Scientist: The target is tRNA 2-thiouridine synthesizing protein B from Marinobacter.

Target sequence: MASIHTLHILNKSPDHPRFQRCLTALGPEDALMLIENGVLATTTAGRLATVSGQIYALSPDLEARGLQVDDSTFVPVDYEGMVRLTTEAGQVISW

Starting nanobody, numbered sequentially along the chain: QVQLQESGGGLVQAGGSLRLSCAVSGITVSDASGYWYRQAPGKQRELVAIIYIDGYIDYADSAKGRFTISRDNTKNTVYLQMDNLKPEDTAVYYCNALDKDDEYWGQGTQVTVSS

Predicted complex (target, then binder):
């Protein structure tokens, strides 16, 4: 059994229409992975306040934008970590 | 075609002020989120300020209290007001806009803060 039912991979900024659609689709056993411009959501953590699962952010994409994250809210992962999460999840949805 | 043109950079004394402008053509600034990034020599590019479509604003810690991002929809322009400048603010400043899946960059404007 996977520890994550669905890993949602979100590469859209908070203003993109799919950002909120992704958040609405999150279930209680799901996790959120922020990549590319999706990592900009770390600058507005309040928009993620309703997410009950773990929120990951891809470290290379954070570093490319000079972003630092609070470990209590966002878990930074490298590419290897992202790959592991995708293989450990029951399913993966890209937004 | 979409263009972002930065202006207002230059040499300024520490403690001084500059106002950067990012004139936008080809898209409407109120329909896109606006960003200022900077990159100092030998350092990674870093986000300085954001203004989202709904008007929510955020700043990097190094800019809080000193910099103000804004936009003027009638001039289709995004601004960065920089006050109490420090030598560590020396960098090339880039305007960046996201219109859904489309990302646009300006060419950058140099800001140099002398001590």
């Amino acid at each position: 059994m996977a520890s994550i039912h669905t890993l949602h991979i979100l590469n859209k900024s908070p203003d993109h229409p799919r950002f909120q659609r992704c958040l609405t689709a999150l279930g209680p056993e799901d996790a959120l992975m922020l990549i590319e411009n999706g990592v900009l959501a770390t600058t507005t953590a309040g928009r993620l306040a309703t997410v009950s699962g773990q929120i990951y952010a891809l470290s290379p994409d954070l570093e490319a934008r000079g972003l630092q994250v609070d470990d209590s809210t966002f878990v930074p992962v490298d590419y290897e970590g992202m790959v592991r999460l995708t293989t450990e999840a029951g399913q993966v949805i890209s937004w | 075609q979409v263009q972002l043109q930065e202006s207002g950079g230059g040499l300024v004394q520490a403690g001084g002020s500059l106002r950067l402008s990012c004139a936008v053509s080809g898209i409407t600034v109120s329909d896109a989120s606006g960003y200022w990034y900077r990159q100092a020599p030998g350092k990674q590019r870093e986000l300085v300020a954001i203004i989202y479509i709904d008007g929510y604003i955020d700043y990097a810690d190094s800019a809080k209290g000193r910099f103000t991002i804004s936009r003027d929809n009638t001039k289709n322009t995004v601004y960065l007001q920089m006050d109490n400048l420090k030598p560590e603010d020396t960098a090339v400043y880039y305007c960046n806009a996201l219109d859904k899946d489309d990302e646009y960059w300006g060419q950058g404007t140099q800001v140099t803060v002398s001590s």

Colleague: All the structures and binding changes here come from computer prediction, not from lab measurement.

Scientist: Is I53S in the binder bad news for binding?

Colleague: Yes, the prediction is worse, so we keep the starting design as the template, the best so far. I53, in CDR2, rests against D15 in a target loop and hydrogen-bonds to it through the backbone. Serine keeps that bond and adds another, and binder S33 also bonds to D15. The isoleucine's packing is gone, though, and the new bonds apparently don't make up for it.

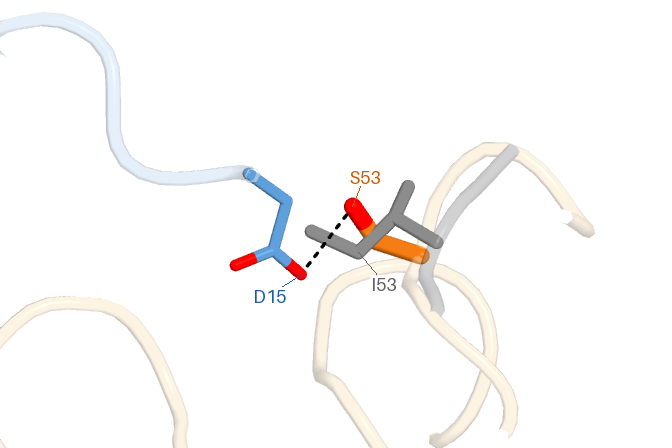
I53S beside target D15, with the old side chain gray, the new one orange and target residues blue. Only one of the repeated predictions is pictured each time, with dashes for its possible hydrogen bonds; the discussion ignores those that don't recur across predictions.

Scientist: Before I put L98E on the order sheet, does it hurt binding?

Colleague: Yes, predicted binding suffers badly. L98, in CDR3, sits against N37 on a target helix. With glutamate there, the model finds no reliable way to dock the binder. A charged group may be costly where a nonpolar one used to fit.

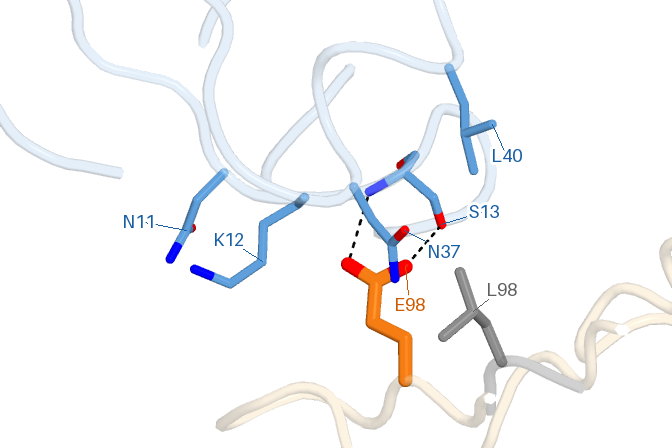
L98E with target N11, K12, S13, N37 and L40.

Scientist: Is the binder worse than the template after S33G/D102G?

Colleague: No, it's predicted to bind better, and this becomes the template. Position 33, in CDR1, only grazes target D15 before and after, and 102, in CDR3, has no lasting contact either way. The changes are nearby: binder D101 loses its hydrogen bond to target H16, the backbone of binder K100 gains one, and binder E103 bonds to target N37. Glycine's flexibility may let CDR3 settle differently, but neither swap can be credited alone.

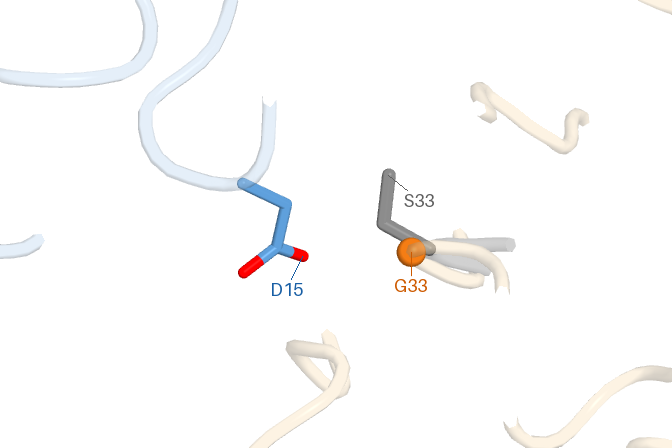
S33G near target D15.

Scientist: Is L98N tolerated without loss of affinity?

Colleague: No, much of the predicted affinity is lost. Asparagine is close to leucine in size, yet the fit against target N37 gives way to an uncertain pose. Since asparagine is neutral, charge probably isn't the whole problem with glutamate. The position seems to prefer a nonpolar side chain.

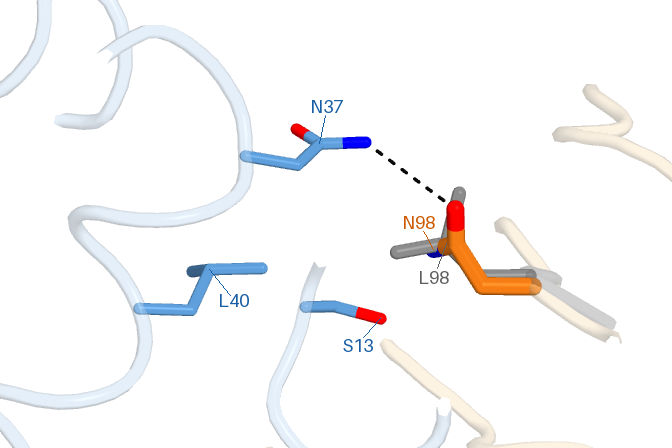
L98N with target S13, N37 and L40.

Scientist: What does Y52F/D54Y do to the strength of the complex?

Colleague: It weakens it sharply in the prediction, leaving no dependable pose. In the template's CDR2, Y52 lies against target P14, D15, T44 and R47, and hydrogen-bonds to target T43 and the backbone of L40. Binder D54 forms a salt bridge with target R47. The swaps remove a hydroxyl at 52 and replace the acid at 54 with a bulky ring, and this round can't separate their effects.

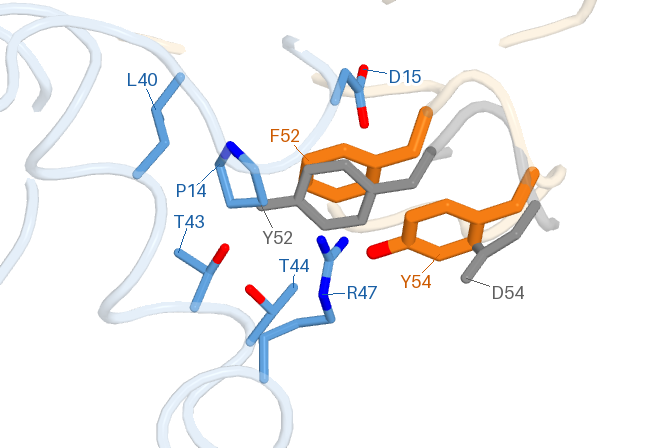
Y52F/D54Y with target P14, D15, L40, T43, T44 and R47.

Scientist: Is Y35N bad news for the binder?

Colleague: Yes, very bad news for predicted binding. Y35, in CDR1, leans on L40 of a target helix, and with asparagine the model can't place the binder with confidence. An aromatic ring covers a leucine well, while a short amide probably lacks both the reach and the nonpolar surface.

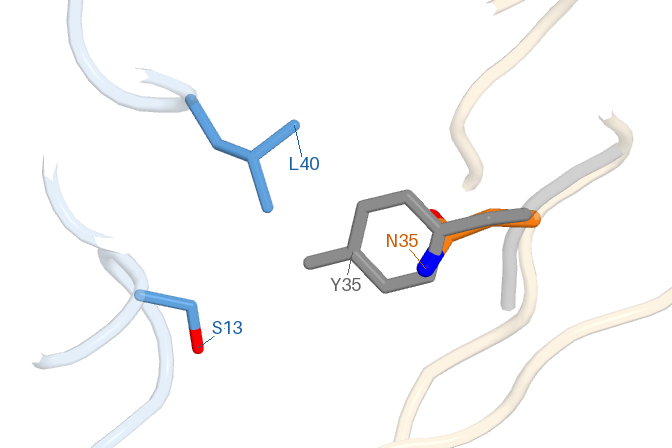
Y35N laid onto the earlier design's pose, with target S13 and L40.

Scientist: Would ordering Y52E/L98T cost me binding?

Colleague: Yes, a great deal by the prediction, and no convincing pose remains. At 52, the ring spanning target P14, D15, T44 and R47 becomes an acid, which could be repelled by D15. At 98, threonine is shorter and more polar than the leucine that meets target N37. Either swap could be responsible.

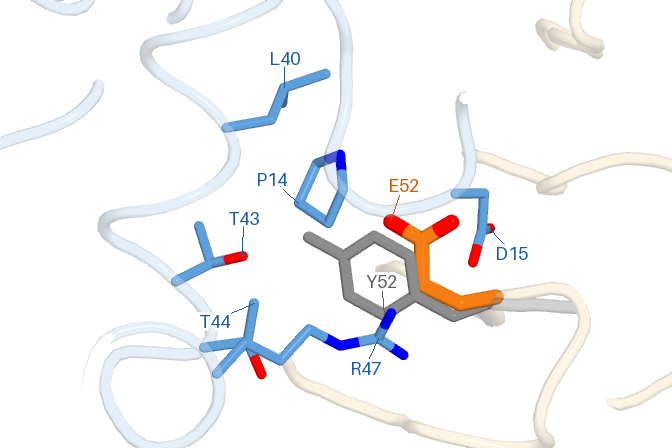
Y52E laid onto the earlier design's pose, with target P14, D15, L40, T43, T44 and R47.

Scientist: Does I53S/L98E make a worse binder than the template?

Colleague: Yes, it's predicted to bind far worse. The template has nonpolar side chains against target D15 and N37, and with both made polar the docking becomes unreliable. Each swap already hurts the starting design alone, and nothing suggests that one rescues the other.

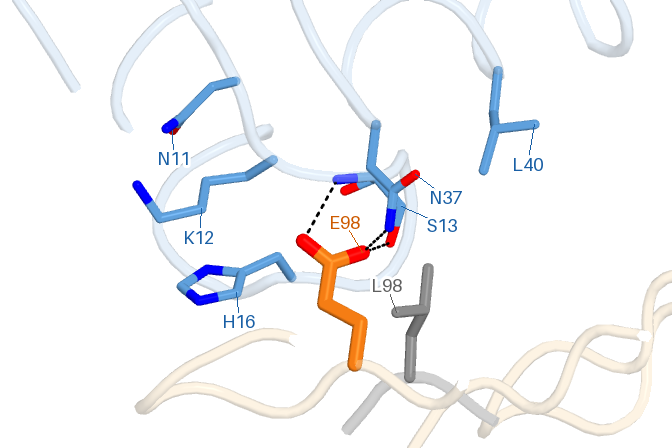
L98E with target N11, K12, S13, H16, N37 and L40.

Scientist: Can the binder take Y52D/Y56N without losing affinity?

Colleague: No, predicted affinity drops steeply, with no trustworthy pose. Both CDR2 tyrosines touch target T44, and Y52 also covers target P14, D15 and R47. Short polar side chains probably leave that surface bare, and aspartate adds negative charge near target D15. How the loss divides between them is unknown.

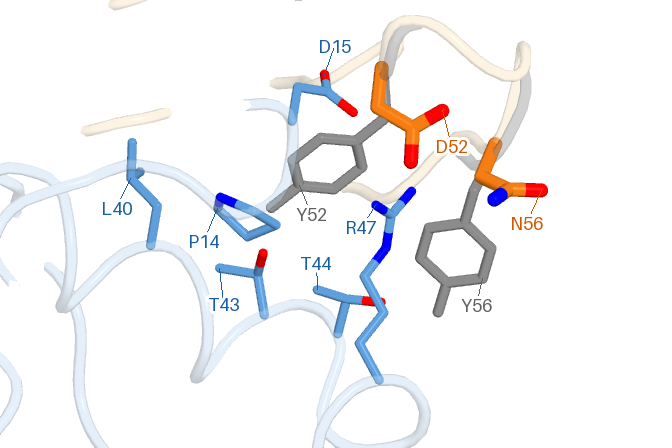
Y52D/Y56N laid onto the earlier design's pose, with target P14, D15, L40, T43, T44 and R47.

Scientist: What does Y52F alone do to the complex?

Colleague: It's predicted to strengthen it, and we carry it forward in the template. Phenylalanine keeps the ring against target P14, D15, T44 and R47. The hydrogen bonds to target L40 and T43 go, while binder Y56 gains one to the backbone of T43. So the ring appears to matter more than the hydroxyl. It also suggests that the trouble with Y52F/D54Y comes from D54Y, perhaps through the lost salt bridge.

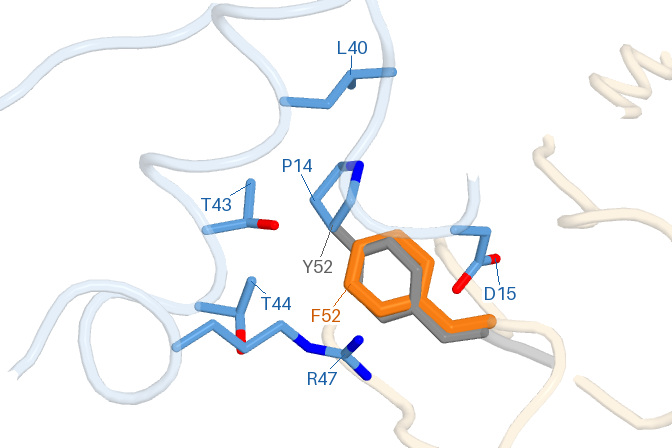
Y52F with target P14, D15, L40, T43, T44 and R47.

Scientist: Is D58L bad news for binding?

Colleague: Yes, the prediction is much worse, and the model no longer settles on a pose. D58, in CDR2, only brushes T43 on a target helix. So light a contact doesn't explain so large a loss.

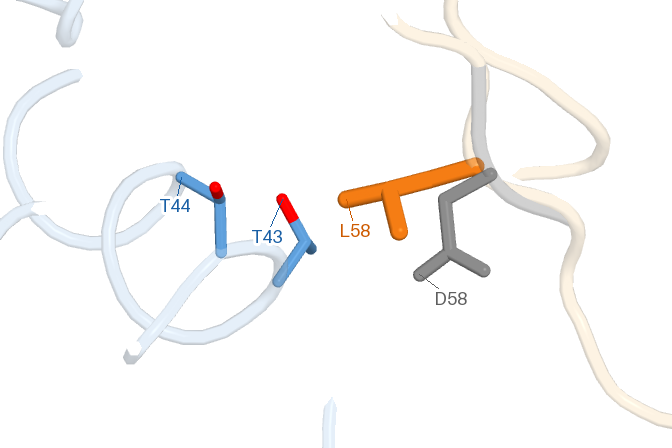
D58L laid onto the earlier design's pose, with target T43 and T44.

Scientist: Before F52W goes on the order sheet, does it hurt?

Colleague: No, it's essentially neutral for predicted binding, and the template keeps F52. Tryptophan covers the same target residues, P14, D15, T44 and R47, but binder Y56 loses its contact with target T44 and its bond to the backbone of T43. The site seems to accept a larger ring, perhaps at its neighbor's expense.

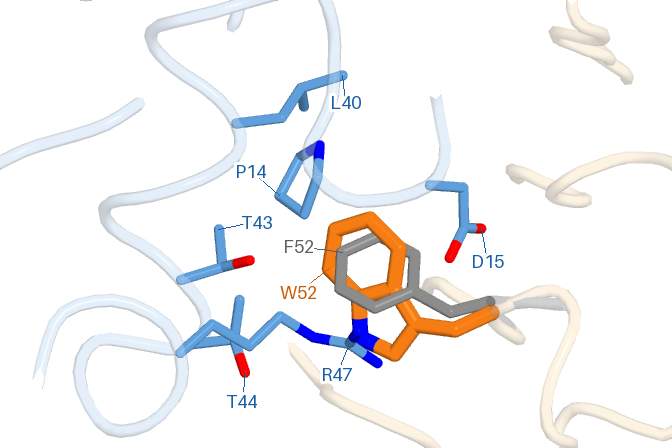
F52W with target P14, D15, L40, T43, T44 and R47.

Scientist: Is the binder worse off with Y35R/I53L?

Colleague: Yes, far worse in the prediction, without a credible pose. Arginine puts a flexible, charged chain where the ring meets target L40, and leucine changes the branching of the side chain against target D15. After Y35N, I suspect the lost ring, but I53L isn't tested alone and may contribute.

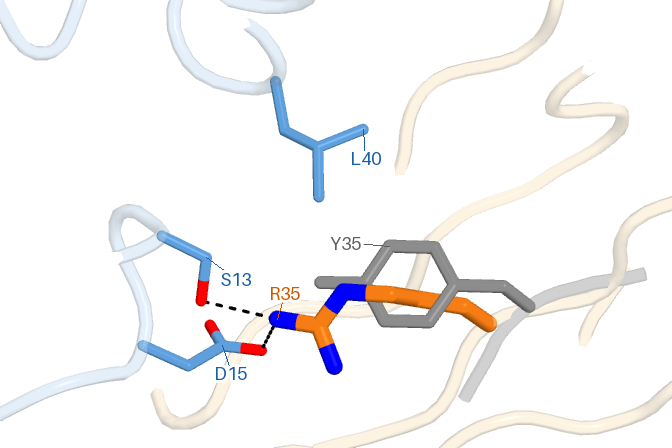
Y35R with target S13, D15 and L40.

Scientist: Is D58Y tolerated?

Colleague: Yes, predicted affinity even improves, so it joins the template. Where aspartate hardly reaches target T43, tyrosine packs against it, although binder Y56 gives up its bond to the T43 backbone. Given the leucine result, simply removing the charge or adding nonpolar bulk isn't enough. The flat ring, possibly helped by its hydroxyl, seems to suit this spot.

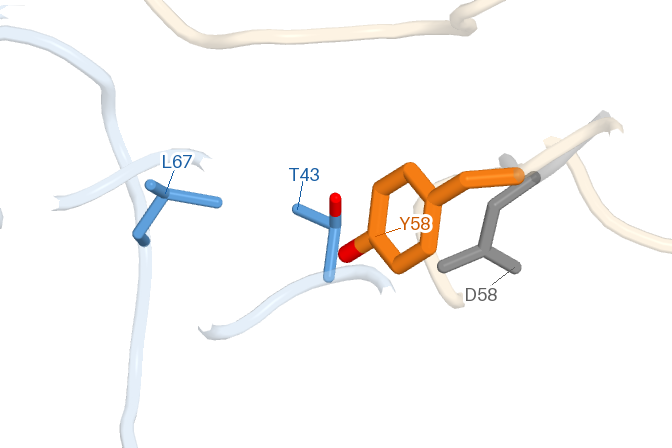
D58Y with target T43 and L67.

Scientist: What does I53S do to the complex on this template?

Colleague: It weakens it in the prediction. This time serine stays packed against target D15, keeps the backbone bond and adds another hydrogen bond, and the backbone of binder G33 bonds to D15 too. Yet framework residue R45 of the binder loses its backbone bond to target G66. The binder may shift slightly, gaining at one end of the interface and losing at the other.

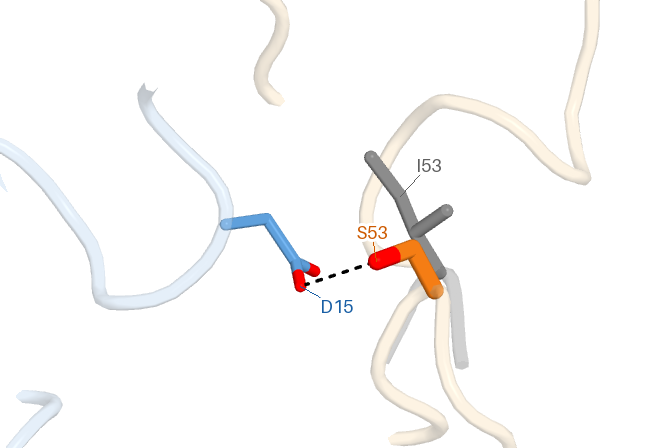
I53S beside target D15.

Scientist: And is L98E bad news here?

Colleague: Yes, predicted binding is worse, though this time a pose survives. Glutamate gives up leucine's contact with target N37 and hydrogen-bonds to target S13, while binder Y35 gains bonds to target S13 and D15. Polar groups must shed water to make such bonds, which may be why they don't repay the lost packing.

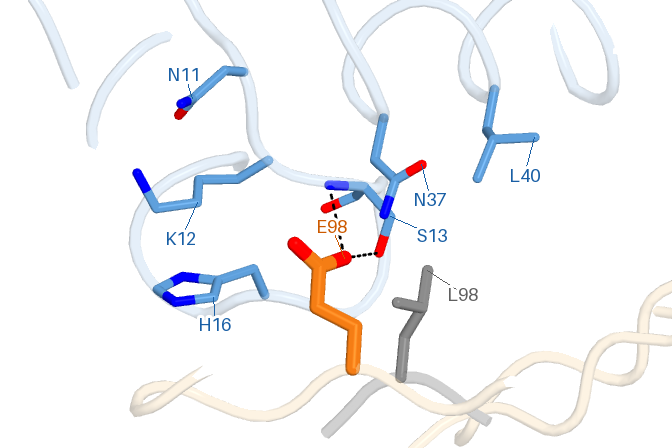
L98E with target N11, K12, S13, H16, N37 and L40.

Scientist: If I order I53S/L98E on this template, does binding suffer?

Colleague: Yes, it's predicted to suffer heavily, more than with either swap alone. Binder S53 hydrogen-bonds to target D15 but loses the packing there. Binder E98 leaves target N37, bonds to the side chain and backbone of S13 and touches H16. Binder Y35 again bonds to target S13 and D15, while binder R45 loses its bond to target G66. The costs seem to accumulate despite the new hydrogen bonds.

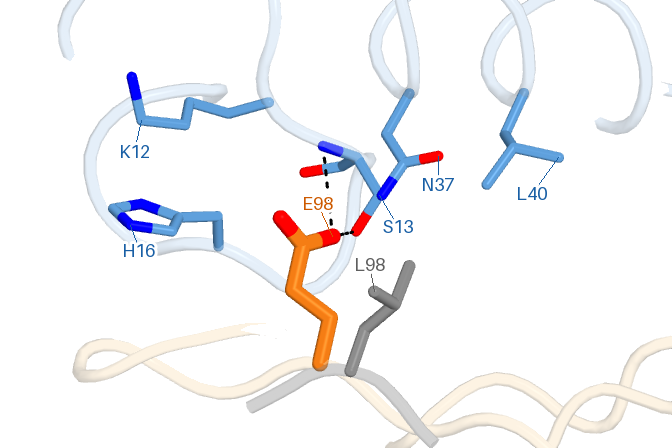
L98E with target K12, S13, H16, N37 and L40.

Scientist: Does L98E/K100E bind worse than the template?

Colleague: Yes, it's predicted to. Binder K100 bonds to target H16 through its backbone and lies against target P17, whereas E100 only skims H16. Binder E98 trades target N37 for S13 and H16. Binder Y35 gains bonds to target S13 and D15, and binder G33 to D15, but binder R45 lets go of target G66. Since L98E already hurts alone, the share due to K100E is unclear.

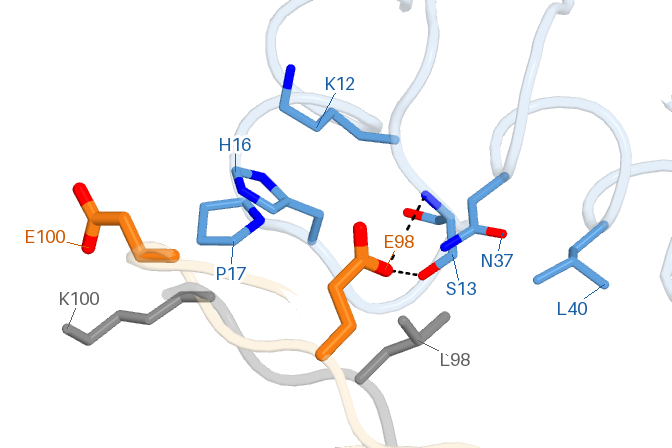
L98E/K100E with target K12, S13, H16, P17, N37 and L40.

Scientist: Is A32V tolerated without loss of affinity?

Colleague: No, predicted affinity falls, and the template stays. Neither alanine nor valine at this CDR1 position has lasting contact with the target, but binder K100 loses its packing on target P17. The larger side chain may nudge CDR3, though the contacts don't show how.

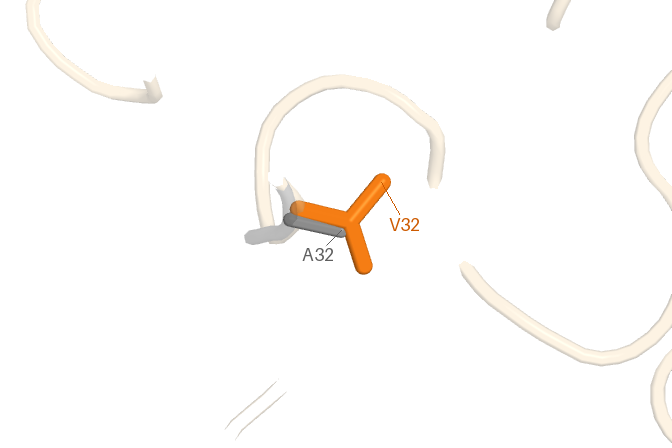
A32V, with no target residue close enough to be drawn.

Scientist: Which design comes out best overall?

Colleague: The one carrying S33G/Y52F/D58Y/D102G. It's predicted to bind far better than the starting design, and its modelled interface is confident.

Final sequence: QVQLQESGGGLVQAGGSLRLSCAVSGITVSDAGGYWYRQAPGKQRELVAIIFIDGYIYYADSAKGRFTISRDNTKNTVYLQMDNLKPEDTAVYYCNALDKDGEYWGQGTQVTVSS

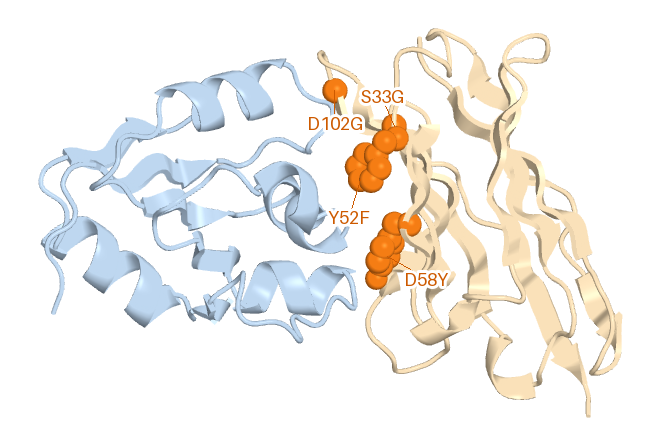
The whole final complex, with the target pale blue, the binder pale orange and the side chains that differ from the start as orange spheres.

Scientist: So what does this target want from a binder?

Colleague: The predictions favor rings and nonpolar side chains, even against polar target residues. In CDR2, that means an aromatic at 52 over target P14, D15, T44 and R47, with phenylalanine ahead of tyrosine and about level with tryptophan. They also favor isoleucine at 53 against target D15, tyrosine at 58 against target T43, and keeping binder D54 paired with target R47. In the other loops, they favor tyrosine at 35 on target L40, leucine at 98 on target N37, and glycines at 33 and 102, assessed only as a pair.

Other modelled contacts have no test of their own. Binder I50 and Y56 meet target T43 and T44 respectively, binder K100 meets target H16 and P17, and binder E103 bonds to target N37. Framework residues Y37, R45 and L47 hold the target stretch from R65 to L67.

The predictions argue against polar replacements at binder positions 35, 53 and 98, leucine at 58 and valine at 32, and probably against acids at 52 and tyrosine at 54. Above all, they discourage giving up packing for extra hydrogen bonds around target S13 and D15.